Fitting a helical minibinder to a Nocardiopsaceae ATP-binding protein

How can a helical protein grip a surface of glycine-rich strands and proline-rich loops? This site on an ATP-binding protein from Nocardiopsaceae mixes exposed backbone, rings and charged side chains, and any polar group that a binder covers must trade its water for a new partner.

Target sequence: MVHEVGAQEKISYGRNDRFAGGPVGGGSFWTDDDGQPVAKIGGPREWRPTPMIDVRVGDVFSVGGQAWRVTDIVDADSPSAYLLATRIS

Starting minibinder, 92 residues: GIKERLKKELEEQIDEEYEDWSIYTWLAGVIEQYVRDPKSPFYKAASAEDFEQMLELIDEVLPLLSPEYAKELRKTKKRAQKALKLKKKEEQ

Folding the sequences together gives this model.
């Protein structure tokens, strides 16, 4: 899948979403001790040996040679939780 | 029950041209939401039976995974076993 720089994608709790290089899946979405939302996401084979990472608003993850910045994490602690990410390079 | 629901959701995602192993990160993530923190609304809403069903599903999936993903799912399994033990004590 090809995305322009500036494109937005959504990663939802309990869903896999398509990115260049493979799917990225939404795991747990919770609120940390400081009241900030956190999401655990699972990435494609290129993320080995660390198949899952925790991300916060402002964090950058890479998939398929593209860098994505988490811009929002919404409804943490809920089945409707999701994050938004924007491709920055 | 929750096992049947999660199996249905897993099967629906397998048909999406995803690599098989990536679908199992979904399962670990979903179950982790229930077992990571006894204070969470997910843990509180789940019964001991729900956790038993999650453990059954984990056991069915583990043989299908490459070693690095099986390692992550086994971590989730251990947390789920701990959560089940705690939930059974609460339900006594």
């Amino acid at each position: 899948m090809v995305h322009e720089v500036g494109a937005q994608e959504k990663i939802s709790y309990g869903r896999n979403d398509r990115f260049a290089g493979g799917p990225v899946g939404g795991g747990s979405f919770w609120t940390d001790d400081d009241g900030q939302p956190v999401a655990k996401i699972g990435g494609p084979r290129e993320w080995r040996p660390t198949p899952m990472i925790d991300v916060r608003v402002g964090d950058v993850f890479s998939v398929g040679g593209q860098a994505w910045r988490v811009t929002d994490i919404v409804d943490a602690d809920s089945p409707s939780a999701y994050l938004l990410a924007t491709r920055i390079s | 029950g929750i096992k049947e629901r999660l199996k249905k959701e897993l099967e629906e995602q397998i048909d999406e041209e995803y690599e098989d192993w990536s679908i199992y990160t979904w399962l670990a993530g979903v179950i982790e939401q229930y077992v990571r923190d006894p204070k969470s609304p997910f843990y509180k809403a789940a019964s001991a039976e729900d956790f038993e069903q999650m453990l059954e599903l984990i056991d069915e999936v583990l043989p299908l995974l490459s070693p690095e993903y099986a390692k992550e799912l086994r971590k989730t399994k251990k947390r789920a076993q701990k959560a089940l033990k705690l939930k059974k004590k609460e339900e006594q």

Every structure and binding effect here is a computer prediction, with nothing measured. Each mutant is made from, and compared with, the best design so far, called the reference. Replacements are always in the binder.

1. Would the binder be expected to bind better or worse after F42R? Result: Much worse. In helix 3, F42 rests against target Y13 and the target loop residues D77, S78 and P79. With arginine, no reliable bound arrangement emerges. A flexible, charged chain is probably a poor substitute for a flat, nonpolar ring here, even with an aspartate nearby. The starting design remains the reference.

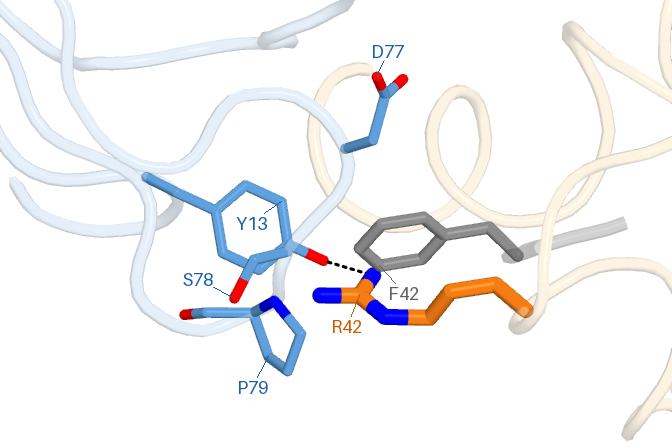
F42R beside target Y13, D77, S78 and P79, with the old side chain gray, the new one orange and target residues blue. Here and below, any dashes link polar atoms that lie close in one sampled model; only those that persist from model to model count as bonds in the text.

2. Is predicted binding tighter or looser after E19P, E68D and Q81E together? Result: Much tighter. In helix 5, E68 forms a salt bridge with target R48, whereas D68 pairs with both R45 and R48. Position 19 in helix 2 gives up a glancing contact with target R45, and position 81 in helix 5 has no lasting contact either way. Elsewhere, binder D15 and E17 engage target R18, binder Q13 trades a hydrogen bond to target G14 for one to N16, and binder W21 leaves target G43 and P44. No single replacement can take the credit, and all three are carried forward.

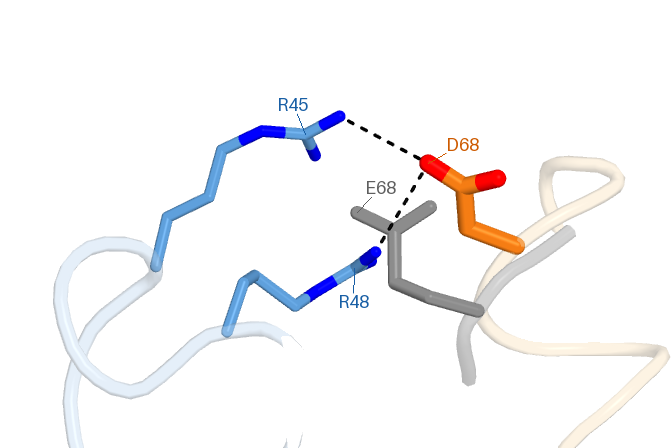
E68D with target R45 and R48.

3. Is E9K predicted to strengthen or weaken binding? Result: Predicted to strengthen it. Neither glutamate nor lysine at this helix 1 position holds on to the target, so the contacts do not explain the gain. The charge reversal might act within the binder or at longer range. K9 joins the reference.

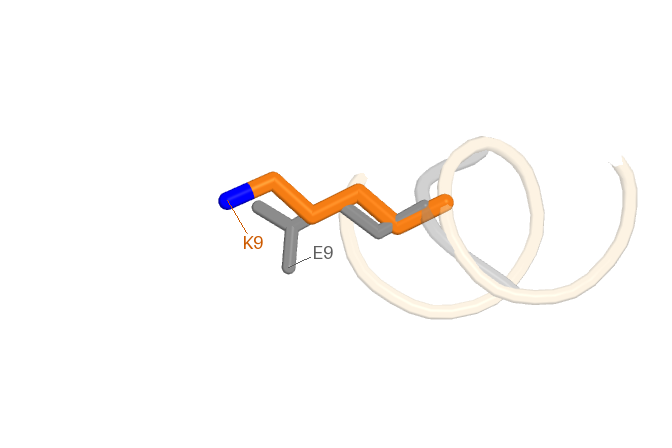
E9K, with no target residue near enough to draw.

4. How would D68E change the binder's modelled engagement with the target? Result: It leaves engagement about unchanged. Both acids form a salt bridge with target R48, and the longer glutamate also lies against it. Since undoing E68D costs so little, the gain in mutant 2 probably does not rest on that replacement alone. The reference keeps D68.

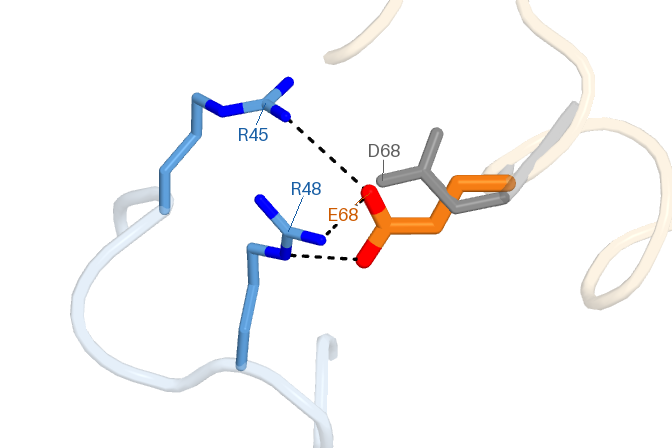
D68E with target R45 and R48.

5. How is the E32D mutant predicted to fare against the reference? Result: It fares better. In helix 2, E32 only grazes target S28, while D32 hydrogen-bonds to it and sits against both S28 and K40. The shorter acid seems to place its carboxylate more usefully. Binder T25 loses contact with target G25, and hydrogen bonds from the backbone of binder G29 and Q33 to target S28 also go. D32 is carried forward.

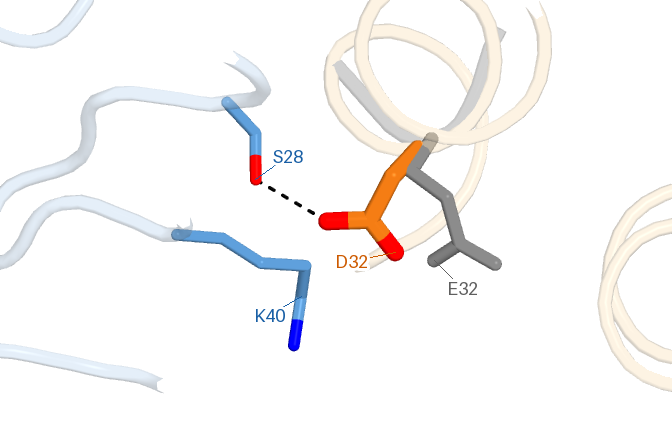
E32D with target S28 and K40.

6. Would predicted binding be better or worse after Q33Y? Result: Far worse. Q33 in helix 2 lies against target Y13 and S28 and hydrogen-bonds to the backbone of F29. Tyrosine keeps these interactions and adds packing on target F29 and S78, plus a hydrogen bond to the S78 backbone. The contacts alone do not explain the loss, though accommodating the ring may cause strain. Q33 stays.

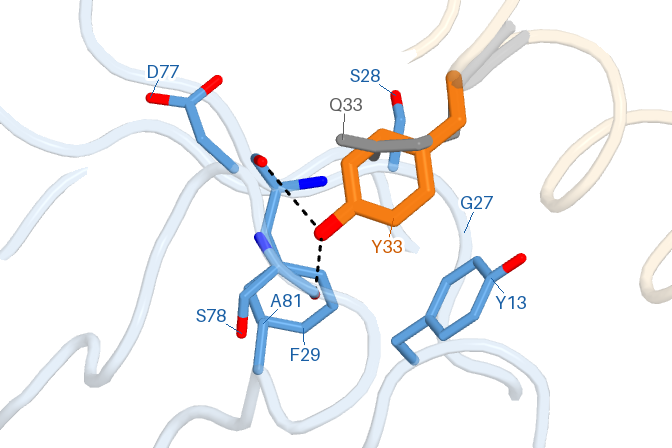
Q33Y among target Y13, S28, F29 and S78.

7. Should we expect tighter or looser binding after D15E, S22Q and Y69L? Result: Much looser. Loop position 15 loses its salt bridge to target R18. In helix 2, a backbone hydrogen bond from S22 to target N16 gives way to glutamine packing against N16 and P23. In helix 5, Y69 only brushes target P51, while leucine meets R48. Binder Q13 also loses hydrogen bonds to target N16, and binder E17 its salt bridge to R18. These polar losses may outweigh the new packing, but the blame cannot be divided here. The reference stands.

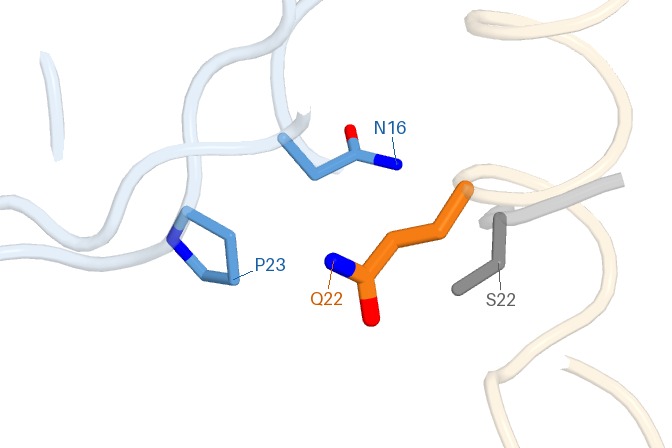
S22Q with target N16 and P23.

8. Are Y18H, V30F and R36P together predicted to strengthen or weaken binding? Result: Predicted to weaken it greatly. In the reference, loop residue Y18 touches target P23, while V30 and R36 in helix 2 cover target Y13 and W30, respectively. The mutant cannot be placed with confidence. Proline may disrupt the helix and phenylalanine may crowd its neighbours, but neither effect is isolated. None of the three is kept.

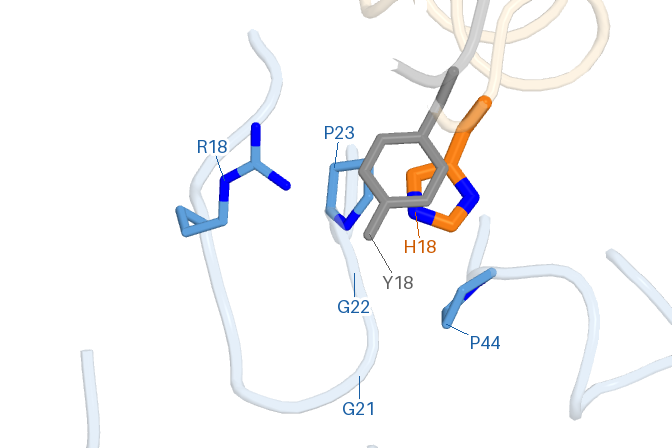
Y18H near target R18, P23 and P44.

9. How would W26F change computed engagement? Result: It leaves engagement much the same. W26 in helix 2 lies over target G14 and N16 and hydrogen-bonds to the G14 backbone. Phenylalanine cannot make that bond but still covers G14, while binder Q13 and T25 gain contacts with target R15 and G25, respectively. An aromatic face may matter more here than the indole hydrogen bond. The reference retains W26.

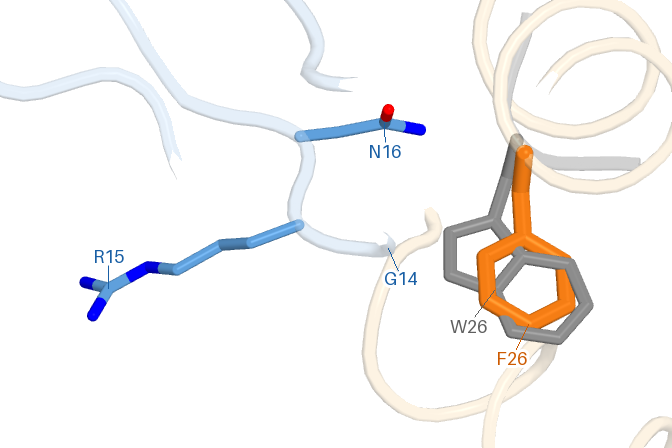
W26F with target G14, R15 and N16.

10. How does a mutant with Q13W, W26N and G29Y fare in the prediction? Result: It fares far worse. In the reference, Q13 in helix 1 hydrogen-bonds to target N16, W26 covers target G14, and G29 in helix 2 bonds to target S28 main chain to main chain. No dependable complex emerges for the mutant. Such a close approach may leave no room for tyrosine, although losing the amide at 13 or the ring at 26 could also be responsible. All three replacements are dropped.

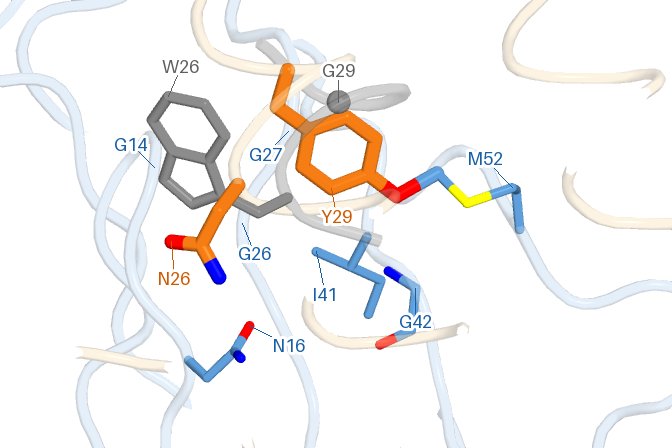
G29Y and W26N near target G14, N16, G26, G27, I41, G42 and M52.

11. Would the binder be expected to bind better or worse after S47T? Result: Neither, it should be similar. This loop position makes no persistent target contact with either small hydroxyl side chain. Binder K39 loses its salt bridge to target D33 and binder D68 gains packing against target R48, with little net effect. S47 stays.

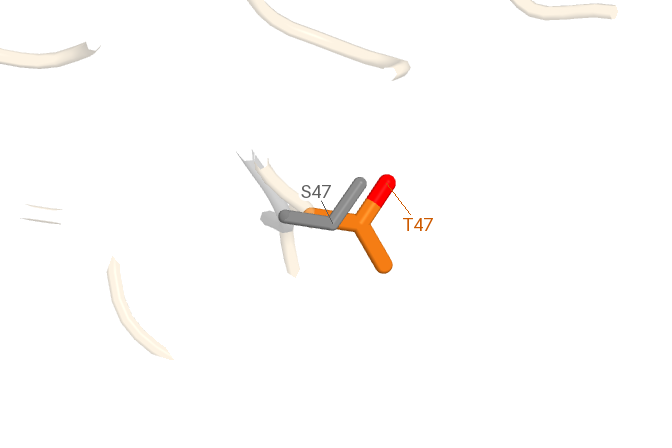
S47T, with no target residue within drawing range.

12. Is modelled binding tighter or looser after D15E alone? Result: Much looser. This time glutamate keeps the salt bridge to target R18 and also touches P23. However, binder W21 loses contact with target N16 and G25, and binder S22 loses its backbone hydrogen bond to N16. The extra methylene may preserve the charge pair only by displacing the adjoining helix, and it could account for much of the loss in mutant 7. D15 is retained.

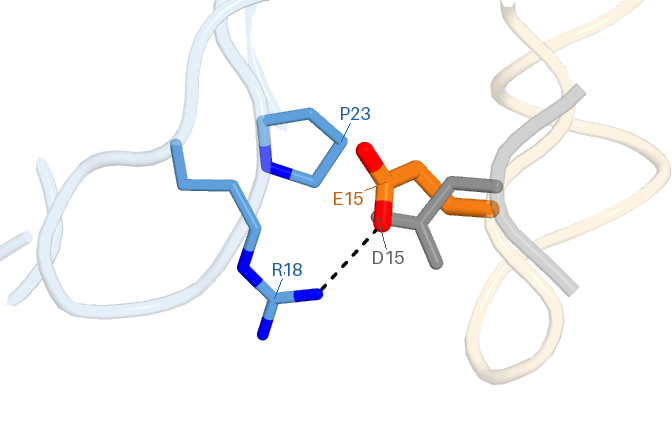
D15E with target R18 and P23.

13. Is Y24V predicted to strengthen or weaken binding? Result: Predicted to weaken it sharply. From helix 2, Y24 reaches target P51 and M52, whereas valine scarcely meets M52. Binder W21 and T25 gain contacts around target G42, but binder Q13, S22 and W26 lose interactions with target N16. The short, branched side chain probably cannot span this nonpolar patch. The reference keeps Y24.

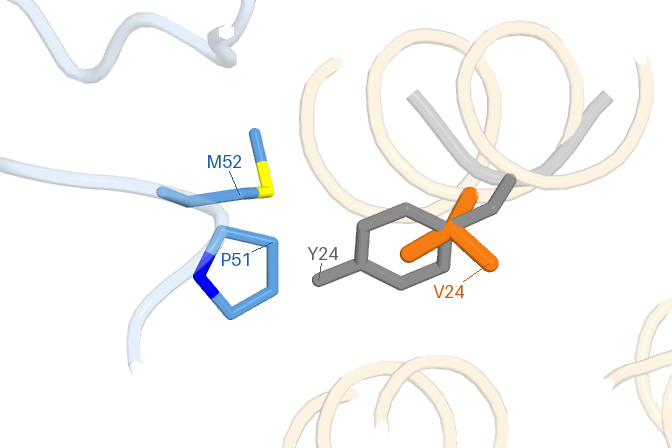
Y24V with target P51 and M52.

14. How would E72Q change predicted engagement? Result: It leaves engagement essentially unchanged. Both side chains lean on target P51 from helix 5, and binder D68 adds packing against target R48. Glutamate and glutamine have nearly the same shape, so the proline contact appears not to need a charge. E72 stays.

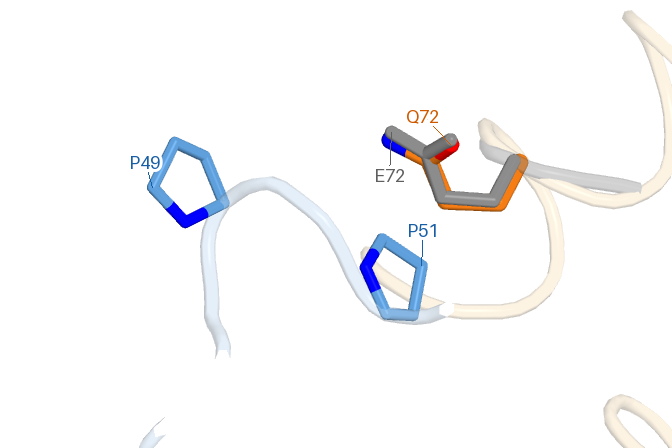
E72Q with target P49 and P51.

15. How is the D15S mutant expected to fare against the reference? Result: It fares much worse. Serine loses the salt bridge to target R18 and finds no stable substitute. Binder Q13 and W26 stop packing against target N16, and binder K39 parts from target D33, although some packing is gained elsewhere. Taken with D15E, this suggests that the loop needs both the charge and the short reach of aspartate, which is kept.

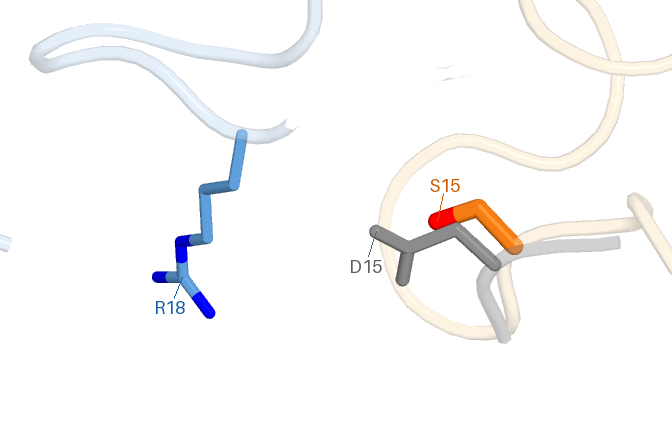
D15S with target R18.

16. Would computed binding be better or worse after F42E? Result: Far worse. Glutamate holds none of the ring's contacts with target Y13, D77, S78 and P79, and binder V30 also leaves Y13. Repulsion from target D77 may contribute, but arginine fares badly here too, so loss of the nonpolar ring is the likelier common cause. F42 remains.

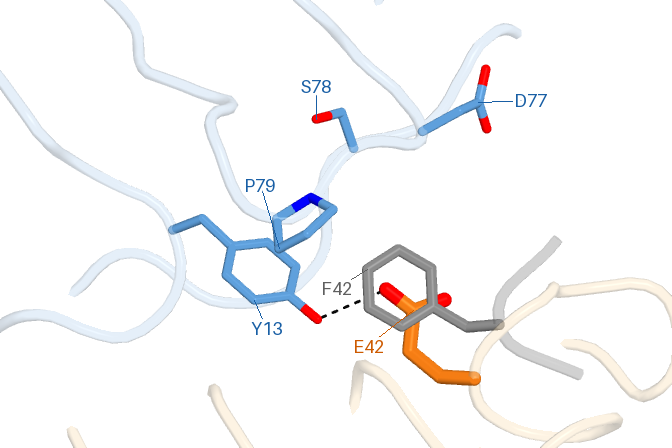
F42E with target Y13, D77, S78 and P79.

17. Is binding predicted to be tighter or looser after R36M? Result: Much looser. R36 in helix 2 lies against target W30, and the methionine mutant has no convincing placement on the target. Methionine is also long and flexible, but it lacks the flat, positive guanidinium group, so a cation–π attraction to the indole may be what is missing. The reference keeps R36.

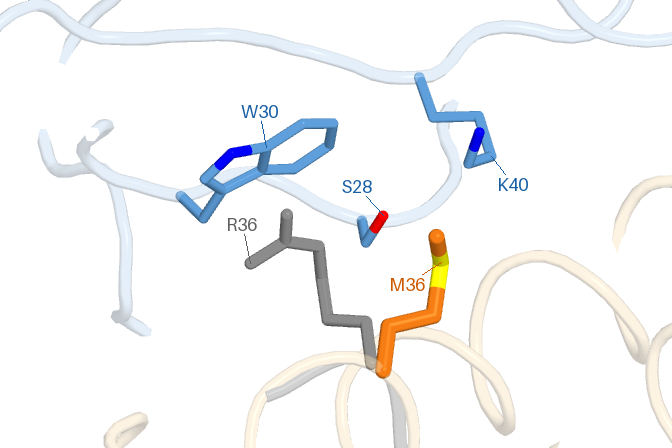
R36M laid onto the earlier design's pose, with target S28, W30 and K40.

18. Are Y18D, D68E and A80V together predicted to strengthen or weaken binding? Result: Neither; predicted binding stays about the same. Loop position 18 exchanges packing on target P23 for a salt bridge with R45. In helix 5, E68 keeps the pairing with target R48 and lies against it, while position 80 stays out of lasting contact. Binder D20 and Y69 also engage target R45, and binder W21 leaves target G25. The new interactions may offset the lost packing. The reference is unchanged.

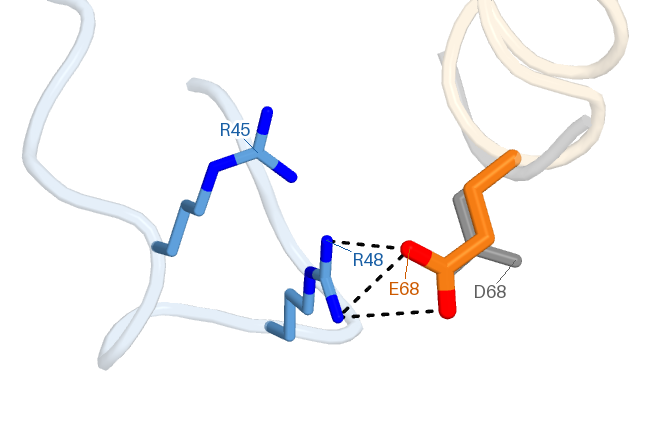
D68E beside target R45 and R48.

19. How would Q13L change modelled engagement? Result: It weakens engagement greatly. Q13 in helix 1 packs against target N16 and shares hydrogen bonds with it that involve each residue's backbone. Leucine makes only faint contact. Binder D15 and E17 also lose their salt bridges to target R18, and a new one between binder D20 and target R45 does not make up the difference. The glutamine amide probably helps to position the following loop. Q13 stays.

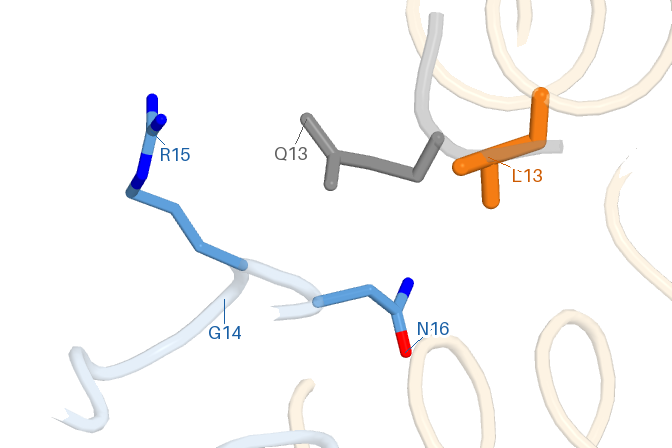
Q13L with target G14, R15 and N16.

The best design overall is mutant 5, which carries E9K, E19P, E32D, E68D and Q81E. It is predicted to bind far better than the starting design, and its interface is modelled with confidence.

Final sequence: GIKERLKKKLEEQIDEEYPDWSIYTWLAGVIDQYVRDPKSPFYKAASAEDFEQMLELIDEVLPLLSPDYAKELRKTKKRAEKALKLKKKEEQ

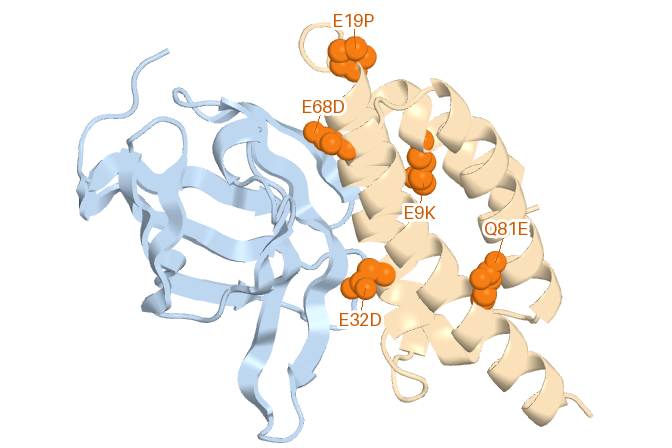
The whole final complex, with the target pale blue, the binder pale orange and side chains that differ from the start as orange spheres.

What does this target want from a binder? Along its strands, the predictions favor polar groups with a precise reach: glutamine at binder position 13 for target N16, aspartate at 15 for target R18, aspartate at 32 for target S28 and K40, and glutamine at 33 for the target F29 backbone. They also favor flat side chains over its rings and exposed backbone: binder F42 against target Y13 and P79, binder Y24 across target P51 and M52, binder R36 on target W30, and tryptophan or phenylalanine at 26 over target G14.

Other positions have more freedom. Either acid at binder position 68 serves target R48, and 72 accepts glutamate or glutamine, while lysine at 9 is favored for reasons the contacts do not reveal. The predictions argue against a charge at 42, a longer or neutral side chain at 15, valine at 24, tyrosine at 33, and nonpolar substitutes at 13 or 36. Bulk at 29 or 30 is also suspect, though it is tested only alongside other replacements.